Engineer: The target is a glutathione transferase from an Alphaproteobacteria bacterium.

Target sequence: MTTVTIFGFPQSTYVRTVRMTCEEKGVPYVLEPVEWGAPSHRARHPFLRIPAFQHDGFTLYESLAIARYVDRAFAGPPLQPQEPKEAGRMDQWISAIGDYFYQTMIRELVFPRLVAPSRGQAPDEAVIAKAVPKAEGLLAATDATLAEDAYLAGPMVTLADLYLVPILFWLSKTPEGAPLLDAAPAVSRWYAAMEQRPSFAATLPPAP

Starting minibinder: WPSFLAGYTPKELIRSAKFFIEEDPEYADELKEILDKFLASGAVSEEARKDLINKLEKIIIDNGNFN

Predicted starting complex, target first:
Amino acid sequence: MTTVTIFGFPQSTYVRTVRMTCEEKGVPYVLEPVEWGAPSHRARHPFLRIPAFQHDGFTLYESLAIARYVDRAFAGPPLQPQEPKEAGRMDQWISAIGDYFYQTMIRELVFPRLVAPSRGQAPDEAVIAKAVPKAEGLLAATDATLAEDAYLAGPMVTLADLYLVPILFWLSKTPEGAPLLDAAPAVSRWYAAMEQRPSFAATLPPAP
Amino acid sequence: WPSFLAGYTPKELIRSAKFFIEEDPEYADELKEILDKFLASGAVSEEARKDLINKLEKIIIDNGNFN
Repeated sequence: MTTVTIFGFPQSTYVRTVRMTCEEKGVPYVLEPVEWGAPSHRARHPFLRIPAFQHDGFTLYESLAIARYVDRAFAGPPLQPQEPKEAGRMDQWISAIGDYFYQTMIRELVFPRLVAPSRGQAPDEAVIAKAVPKAEGLLAATDATLAEDAYLAGPMVTLADLYLVPILFWLSKTPEGAPLLDAAPAVSRWYAAMEQRPSFAATLPPAP
Repeated sequence: WPSFLAGYTPKELIRSAKFFIEEDPEYADELKEILDKFLASGAVSEEARKDLINKLEKIIIDNGNFN
């Protein structure tokens, strides 16, 4: 059996998306740390980010490319709809999560609130204050969708759900994000359902 | 927030610091100063190691390498 290897760290949201994808598919994998200055990392990821991936001599970077490869290459529950309109909904959410949710919730809220202080840096309160109403708007749009559908792209879990869970996990650890999530009832119901999946527990980041 | 570089060996820390000194001029002077302090301790000072890890993690996050 050829080993699936994911290169990254368990704190990373996109590394967690790929790990959750493997878990949902029943695919065993190894998580390997990255040395940013090593030639091997540049060879696997020319833009020096995480995750990177290897399977059966095949090297790949970009979390979505990896997640789609894992879903296509391995047996188990499908995570991508075949119907074009349903696949389009999944892709719409994945794109929006990457462009808007990550920027607002991770870079502008979680990083300045949780990461900067743990490194001895003052949180940038102005950045956080601007991010809160943006995060609220993103959650309101998400809540409207989840009021009508069990999951982001319809009745079944897709890659879109696996992209959003790791972001909301970290958001929920901030004093600003927790009340915003509590105030979004369909998101809260959906998050509680996602929390019950074995893939959630198997991929928990280290405790703060 | 848990450190992602806490498990690096001294050799890995030194190589990563030299890499970012060469590749990232904005941080080069400050990072070199921190690296020099770590090296002056014989690469064994816990305080200097912590300073080096904190600076490297900040650079990696600021550059968008950690996602």

Analyst: Everything said here about structures and binding is computed, not measured.

Engineer: In the first round, does F4L make a better or a worse binder?

Analyst: A worse one, by prediction. Binder F4 lies against target F9 and W36, while leucine reaches only F9. Binder F66 also loses its contact with target F9 and its backbone hydrogen bond to target Y102, so the ring may help organise this aromatic cluster. The starting design stays the running best.

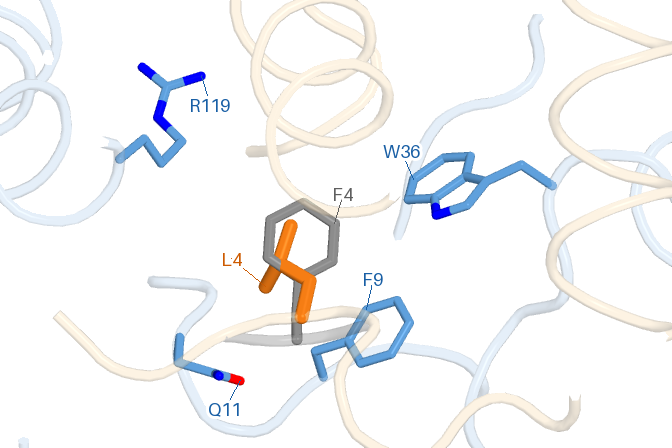
F4L near target F9, Q11 and W36, with the old side chain gray, the new one orange and target residues blue. Here and below, any dashes link polar atoms that lie close in one sampled model; the discussion ignores those that don't recur across predictions.

Engineer: Is N54D predicted to make it bind better?

Analyst: No, predicted binding stays about the same. Either side chain rests against target R119, and the added negative charge forms no salt bridge with it. N54D is not kept.

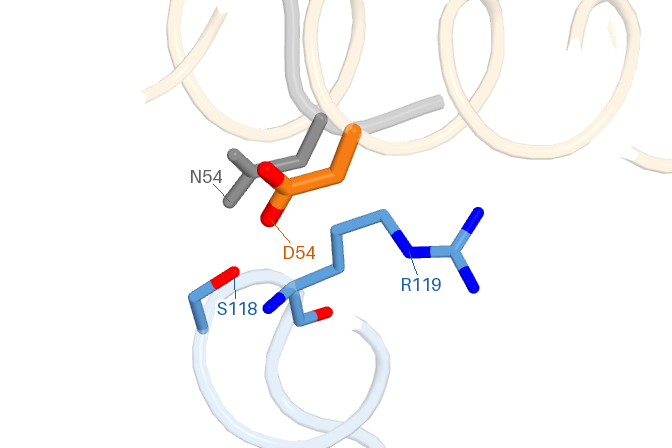
N54D with target S118 and R119.

Engineer: Would W1F with N67L be expected to raise or lower binding?

Analyst: Raise it, according to the prediction. Binder F1 gives up target L114 but still touches Q11, V115 and W170. At the other end, binder L67 keeps the backbone hydrogen bonds to target S12, T13 and Y14, and adds packing against target R49 and Y102. Leucine may fill that space better than polar asparagine, though the two mutations' effects can't be separated. Both enter the running best.

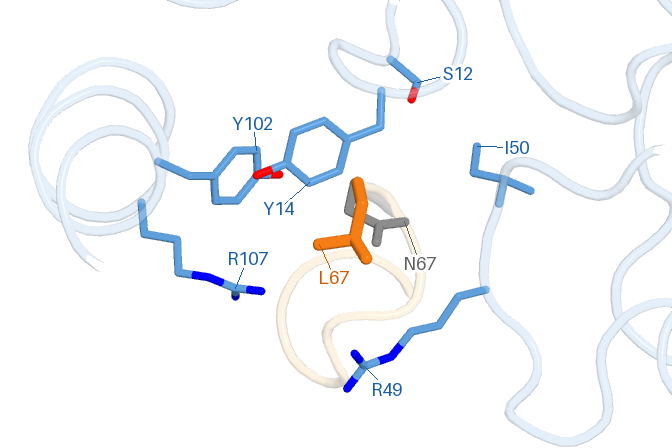
N67L among target S12, Y14, R49, I50, Y102 and R107.

Engineer: On this new background, does F4L weaken or strengthen the modelled grip?

Analyst: It weakens the predicted grip greatly. Here both side chains touch only target F9, so lost contact with target W36 cannot be the whole explanation. Binder F66 again leaves target F9, and now I50 too, which suggests that F4 supports it. The phenylalanine stays.

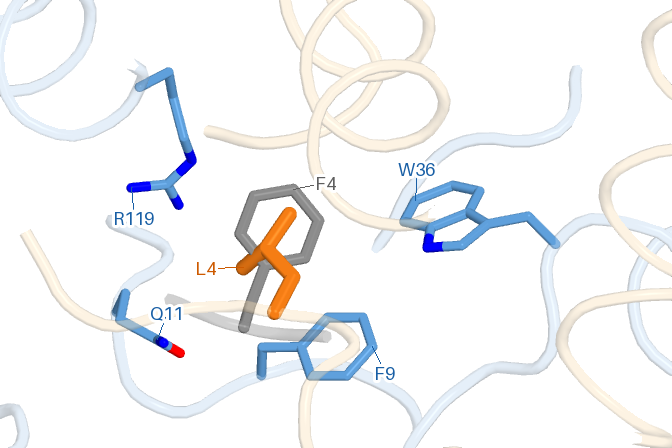
F4L with target F9, Q11, W36 and R119.

Engineer: How do F1W and I61F together affect the bound state?

Analyst: They are predicted to destabilise it. Binder W1 regains target L114 but loses the backbone hydrogen bond to target S118. Binder F61, in the third helix, adds target V115 to the existing contact with F111. The extra packing brings no gain, the contacts don't clearly say why, and the pair is dropped.

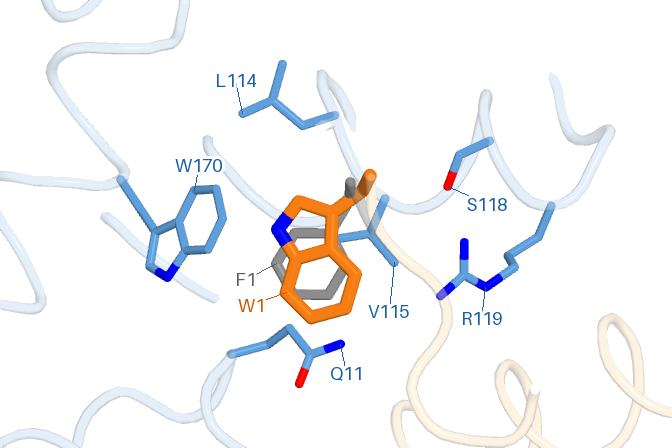
F1W with target Q11, L114, V115, S118, R119 and W170.

Engineer: Is the binder better or worse with F1W and N54Y?

Analyst: Neither; it is predicted to stay comparable. Binder W1 again reaches target L114, this time keeping the bond to S118, and binder Y54 leans on target R119 as asparagine did. Tryptophan seems tolerable, which casts suspicion on I61F in the previous round without proving it. Neither mutation is kept.

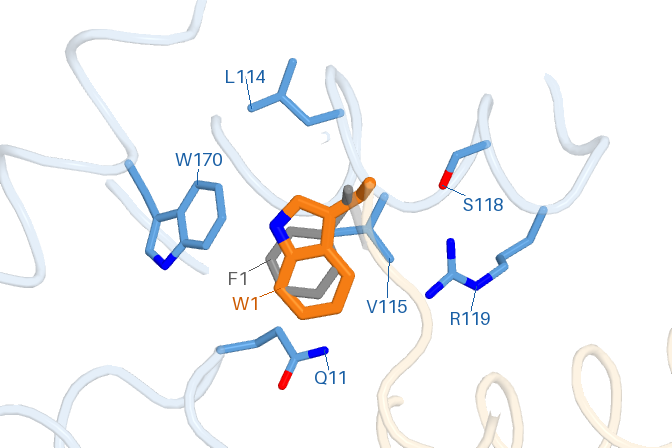
F1W beside target L114, V115, S118, R119 and W170.

Engineer: Does I60W improve computed binding?

Analyst: No, predicted binding is far worse. Isoleucine in the binder's third helix sits against target W36, and tryptophan extends to target F9 and I50 as well. Meanwhile binder N65 loses its backbone hydrogen bond with target I50, and binder F66 comes away from target Q11 and S12. The large ring probably crowds the binder's C-terminal loop, so I60 stays.

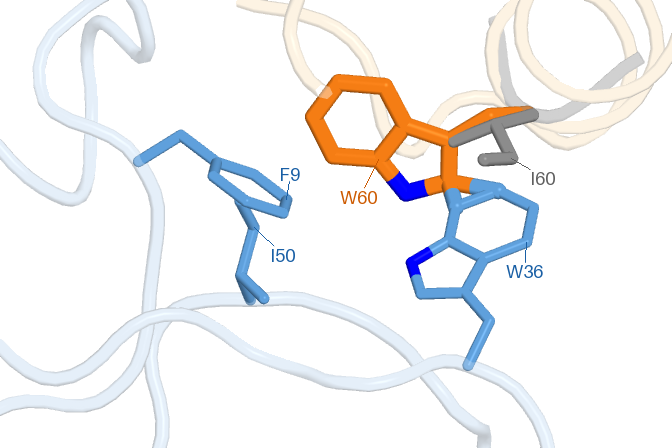
I60W with target F9, W36 and I50.

Engineer: Relative to the running best, would Y8F with L67I be expected to raise or lower binding?

Analyst: Neither; it is predicted to be about unchanged. Without the hydroxyl, binder F8 loses the hydrogen bonds to the backbone of target V34 and W36, but it stays on target E35 and trades V34 packing for F9. Binder I67 reproduces leucine's contacts. Both conservative swaps appear tolerated, but are not carried forward.

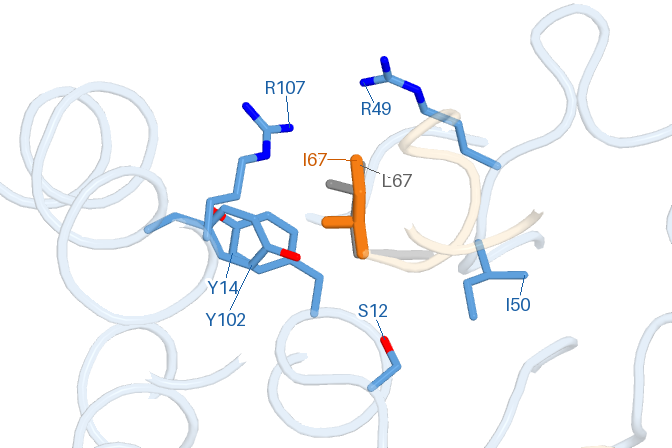
L67I among target S12, Y14, R49, I50, Y102 and R107.

Engineer: Do I60A and N65L strengthen or weaken the modelled grip?

Analyst: They weaken it sharply in the prediction. Alanine at binder position 60 hardly reaches target W36. Binder L65 keeps target W36 and L48 and adds R49, but lacks the hydrogen bonds N65 made to the backbone of target L48 and I50. Either loss could matter, and the pair is set aside.

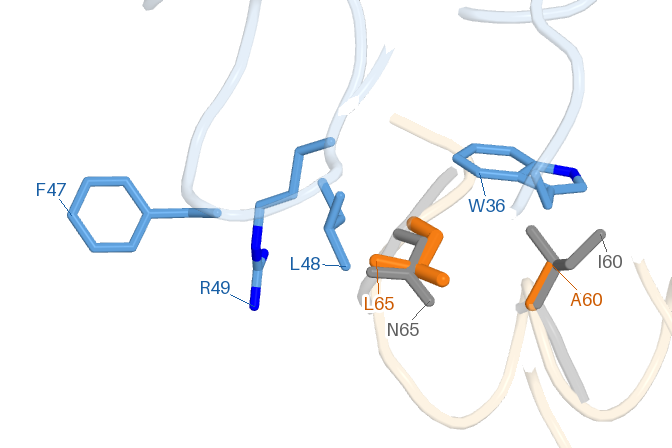
N65L and I60A with target W36, F47, L48 and R49.

Engineer: What do Y8E and F20L do to the bound state?

Analyst: The modelled complex is strongly destabilised. Binder E8 only grazes target V34 and E35, losing tyrosine's hydrogen bonds and placing a negative charge near an acidic residue. Binder L20, in the first helix, no longer holds target W36 as phenylalanine did. Both mutations remove a ring from beside the same target loop, so blame can't be divided. Neither is kept.

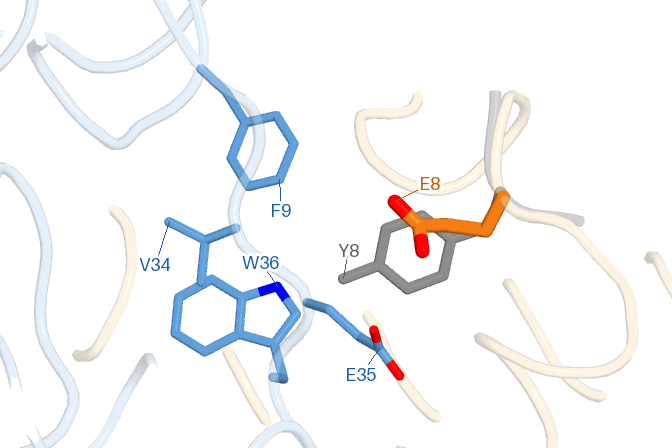
Y8E with target F9, V34, E35 and W36.

Engineer: Do E57S and F66Y give a better or a worse binder?

Analyst: A far worse one by prediction, with no reliable bound arrangement to inspect. Before, binder E57 formed a salt bridge with target R119, and binder F66 nestled among target F9, Q11, S12 and I50. Serine cannot supply that charge, and tyrosine's hydroxyl may not fit, but these are only possibilities. E57 and F66 remain.

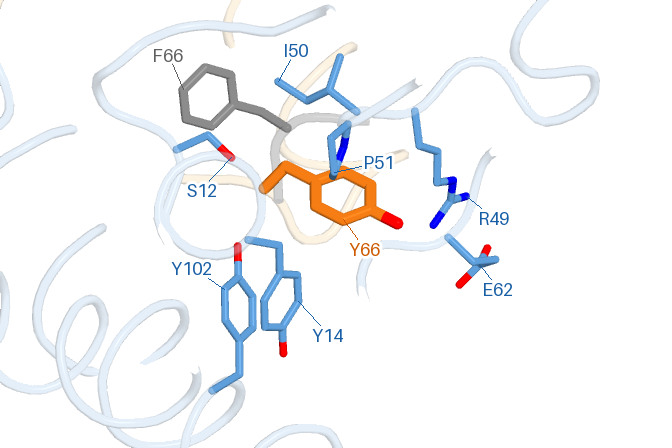
F66Y with target S12, Y14, R49, I50, P51, E62 and Y102.

Engineer: Is it expected to bind better with F4R and E23L?

Analyst: No, it is predicted to bind much worse, and the binder shifts on the target. Binder R4 still touches target F9, while binder L23 finds target F47 and L48 where glutamate had no lasting partner. However, the binder's first three residues all lose target Q11. A charge may suit the aromatic cluster poorly, or the new leucine may draw the helix out of place. Both are discarded.

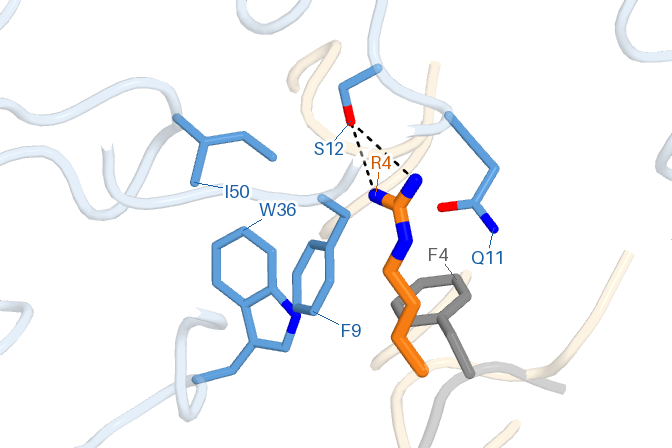
F4R with target F9, Q11, S12, W36 and I50, the old binder superimposed on the new pose.

Engineer: Would I60L with F66L be expected to raise or lower binding?

Analyst: They are predicted to lower it, and by a lot. Binder L60 still meets target W36. Binder L66 keeps target F9 and gains W36, but stops packing against target Q11, S12 and I50, and its backbone bonds to S12 instead of Y102. Binder N65 and L67 lose backbone hydrogen bonds too. The F66 ring may seat this whole loop, though I60L could contribute. The running best is unchanged.

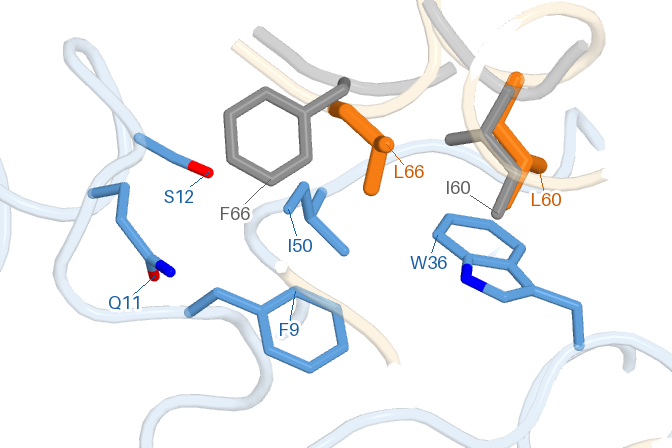
F66L and I60L with target F9, Q11, S12, W36 and I50.

Engineer: Does N65L alone weaken or strengthen the modelled grip?

Analyst: It strengthens the predicted grip. Leucine gives up the hydrogen bond to the backbone of target L48, but keeps the backbone bond with target I50 and the packing on W36 and L48. Those nonpolar neighbours probably prefer a hydrocarbon to an amide. This also points to I60A as the harmful half of the earlier pair. N65L joins the running best.

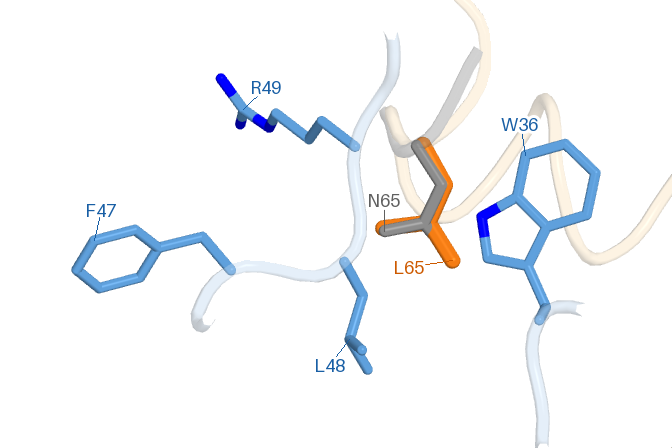
N65L with target W36, F47, L48 and R49.

Engineer: How would you characterise the effect of F1M and F19M on the bound state?

Analyst: It is predicted to be stabilised. Binder M1 keeps target Q11, V115 and W170 and adds a backbone hydrogen bond with target L114. Binder M19 touches target W36, G37 and L48, as F19 did, while binder R15 and S16 gain contacts with target G37. Flexible methionines may let both regions settle more snugly, though neither can be credited alone. Both are carried forward.

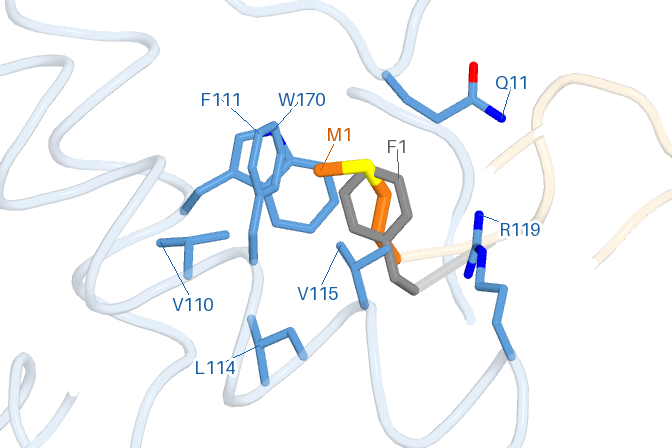
F1M with target Q11, V110, F111, L114, V115, R119 and W170.

Engineer: Is the binder better or worse with F4L and L67N?

Analyst: Worse, in the prediction. Binder L4 loses target W36, and binder N67 keeps its backbone hydrogen bonds but no longer packs against target R49 and Y102. F4L was already unfavourable alone, so the asparagine's share is uncertain. F4 and L67 stay.

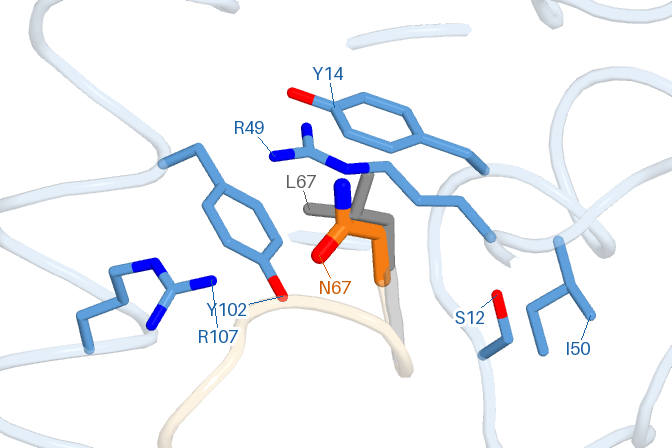
L67N among target S12, Y14, R49, I50, Y102 and R107.

Engineer: Does M19V improve computed binding?

Analyst: No, predicted binding falls. Valine touches only target G37, whereas methionine, like phenylalanine before it, also reached target W36 and L48. Valine is probably too short, and its branching is less favourable in a helix. M19 stays.

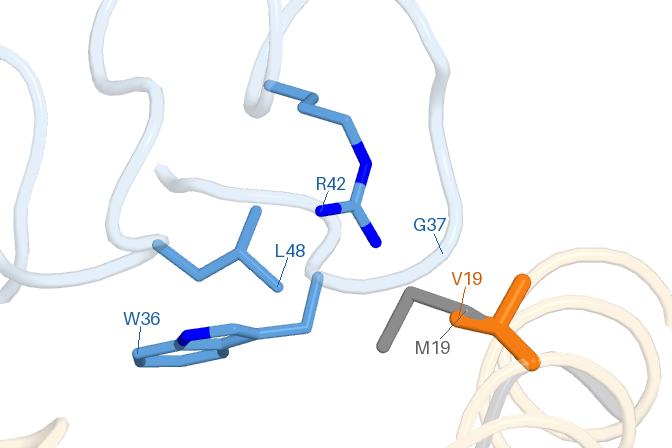
M19V with target W36, G37, R42 and L48.

Engineer: Which design is best overall?

Analyst: The one that differs from the start by W1M, F19M, N65L and N67L. It is predicted to bind far better than the starting design, with a confidently modelled interface.

Final sequence: MPSFLAGYTPKELIRSAKMFIEEDPEYADELKEILDKFLASGAVSEEARKDLINKLEKIIIDNGLFL

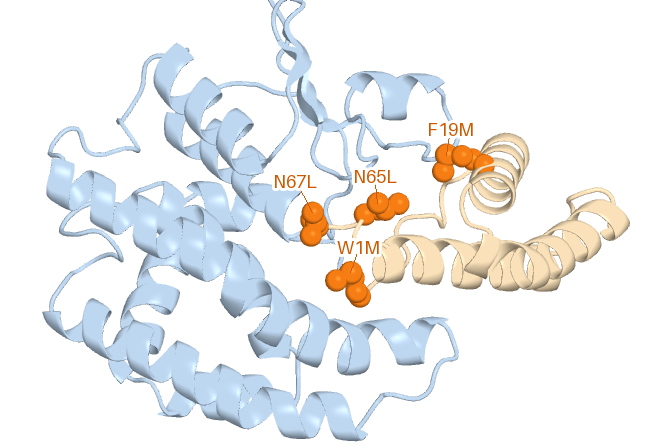
The final complex, with the target pale blue, the binder pale orange and side chains that differ from the start as orange spheres.

Engineer: What does this target want from a binder?

Analyst: The predictions favour well-fitted nonpolar side chains around target F9, W36 and L48. On the binder, that means phenylalanine at 4, isoleucine at 60, leucine at 65 and a long side chain such as methionine at 19. Rings at 8 and 20, F66 and the salt bridge from E57 to target R119 also look worth keeping, though each was changed only in a pair.

Both binder ends anchor through their backbones, the N-terminus at target Q11 and R119, and the C-terminus at target S12 to Y14, I50 and Y102. Leucine or isoleucine appears to suit binder position 67. The best design has methionine at 1, although aromatics also fit there, and position 54 seems permissive.

The predictions argue against leucine at 4, valine at 19, and either much more or much less bulk at 60. Less certainly, they discourage charge at 4 or 8 and a ring at 61. Extra contacts alone are a poor guide when they come at the expense of the binder's terminal loops.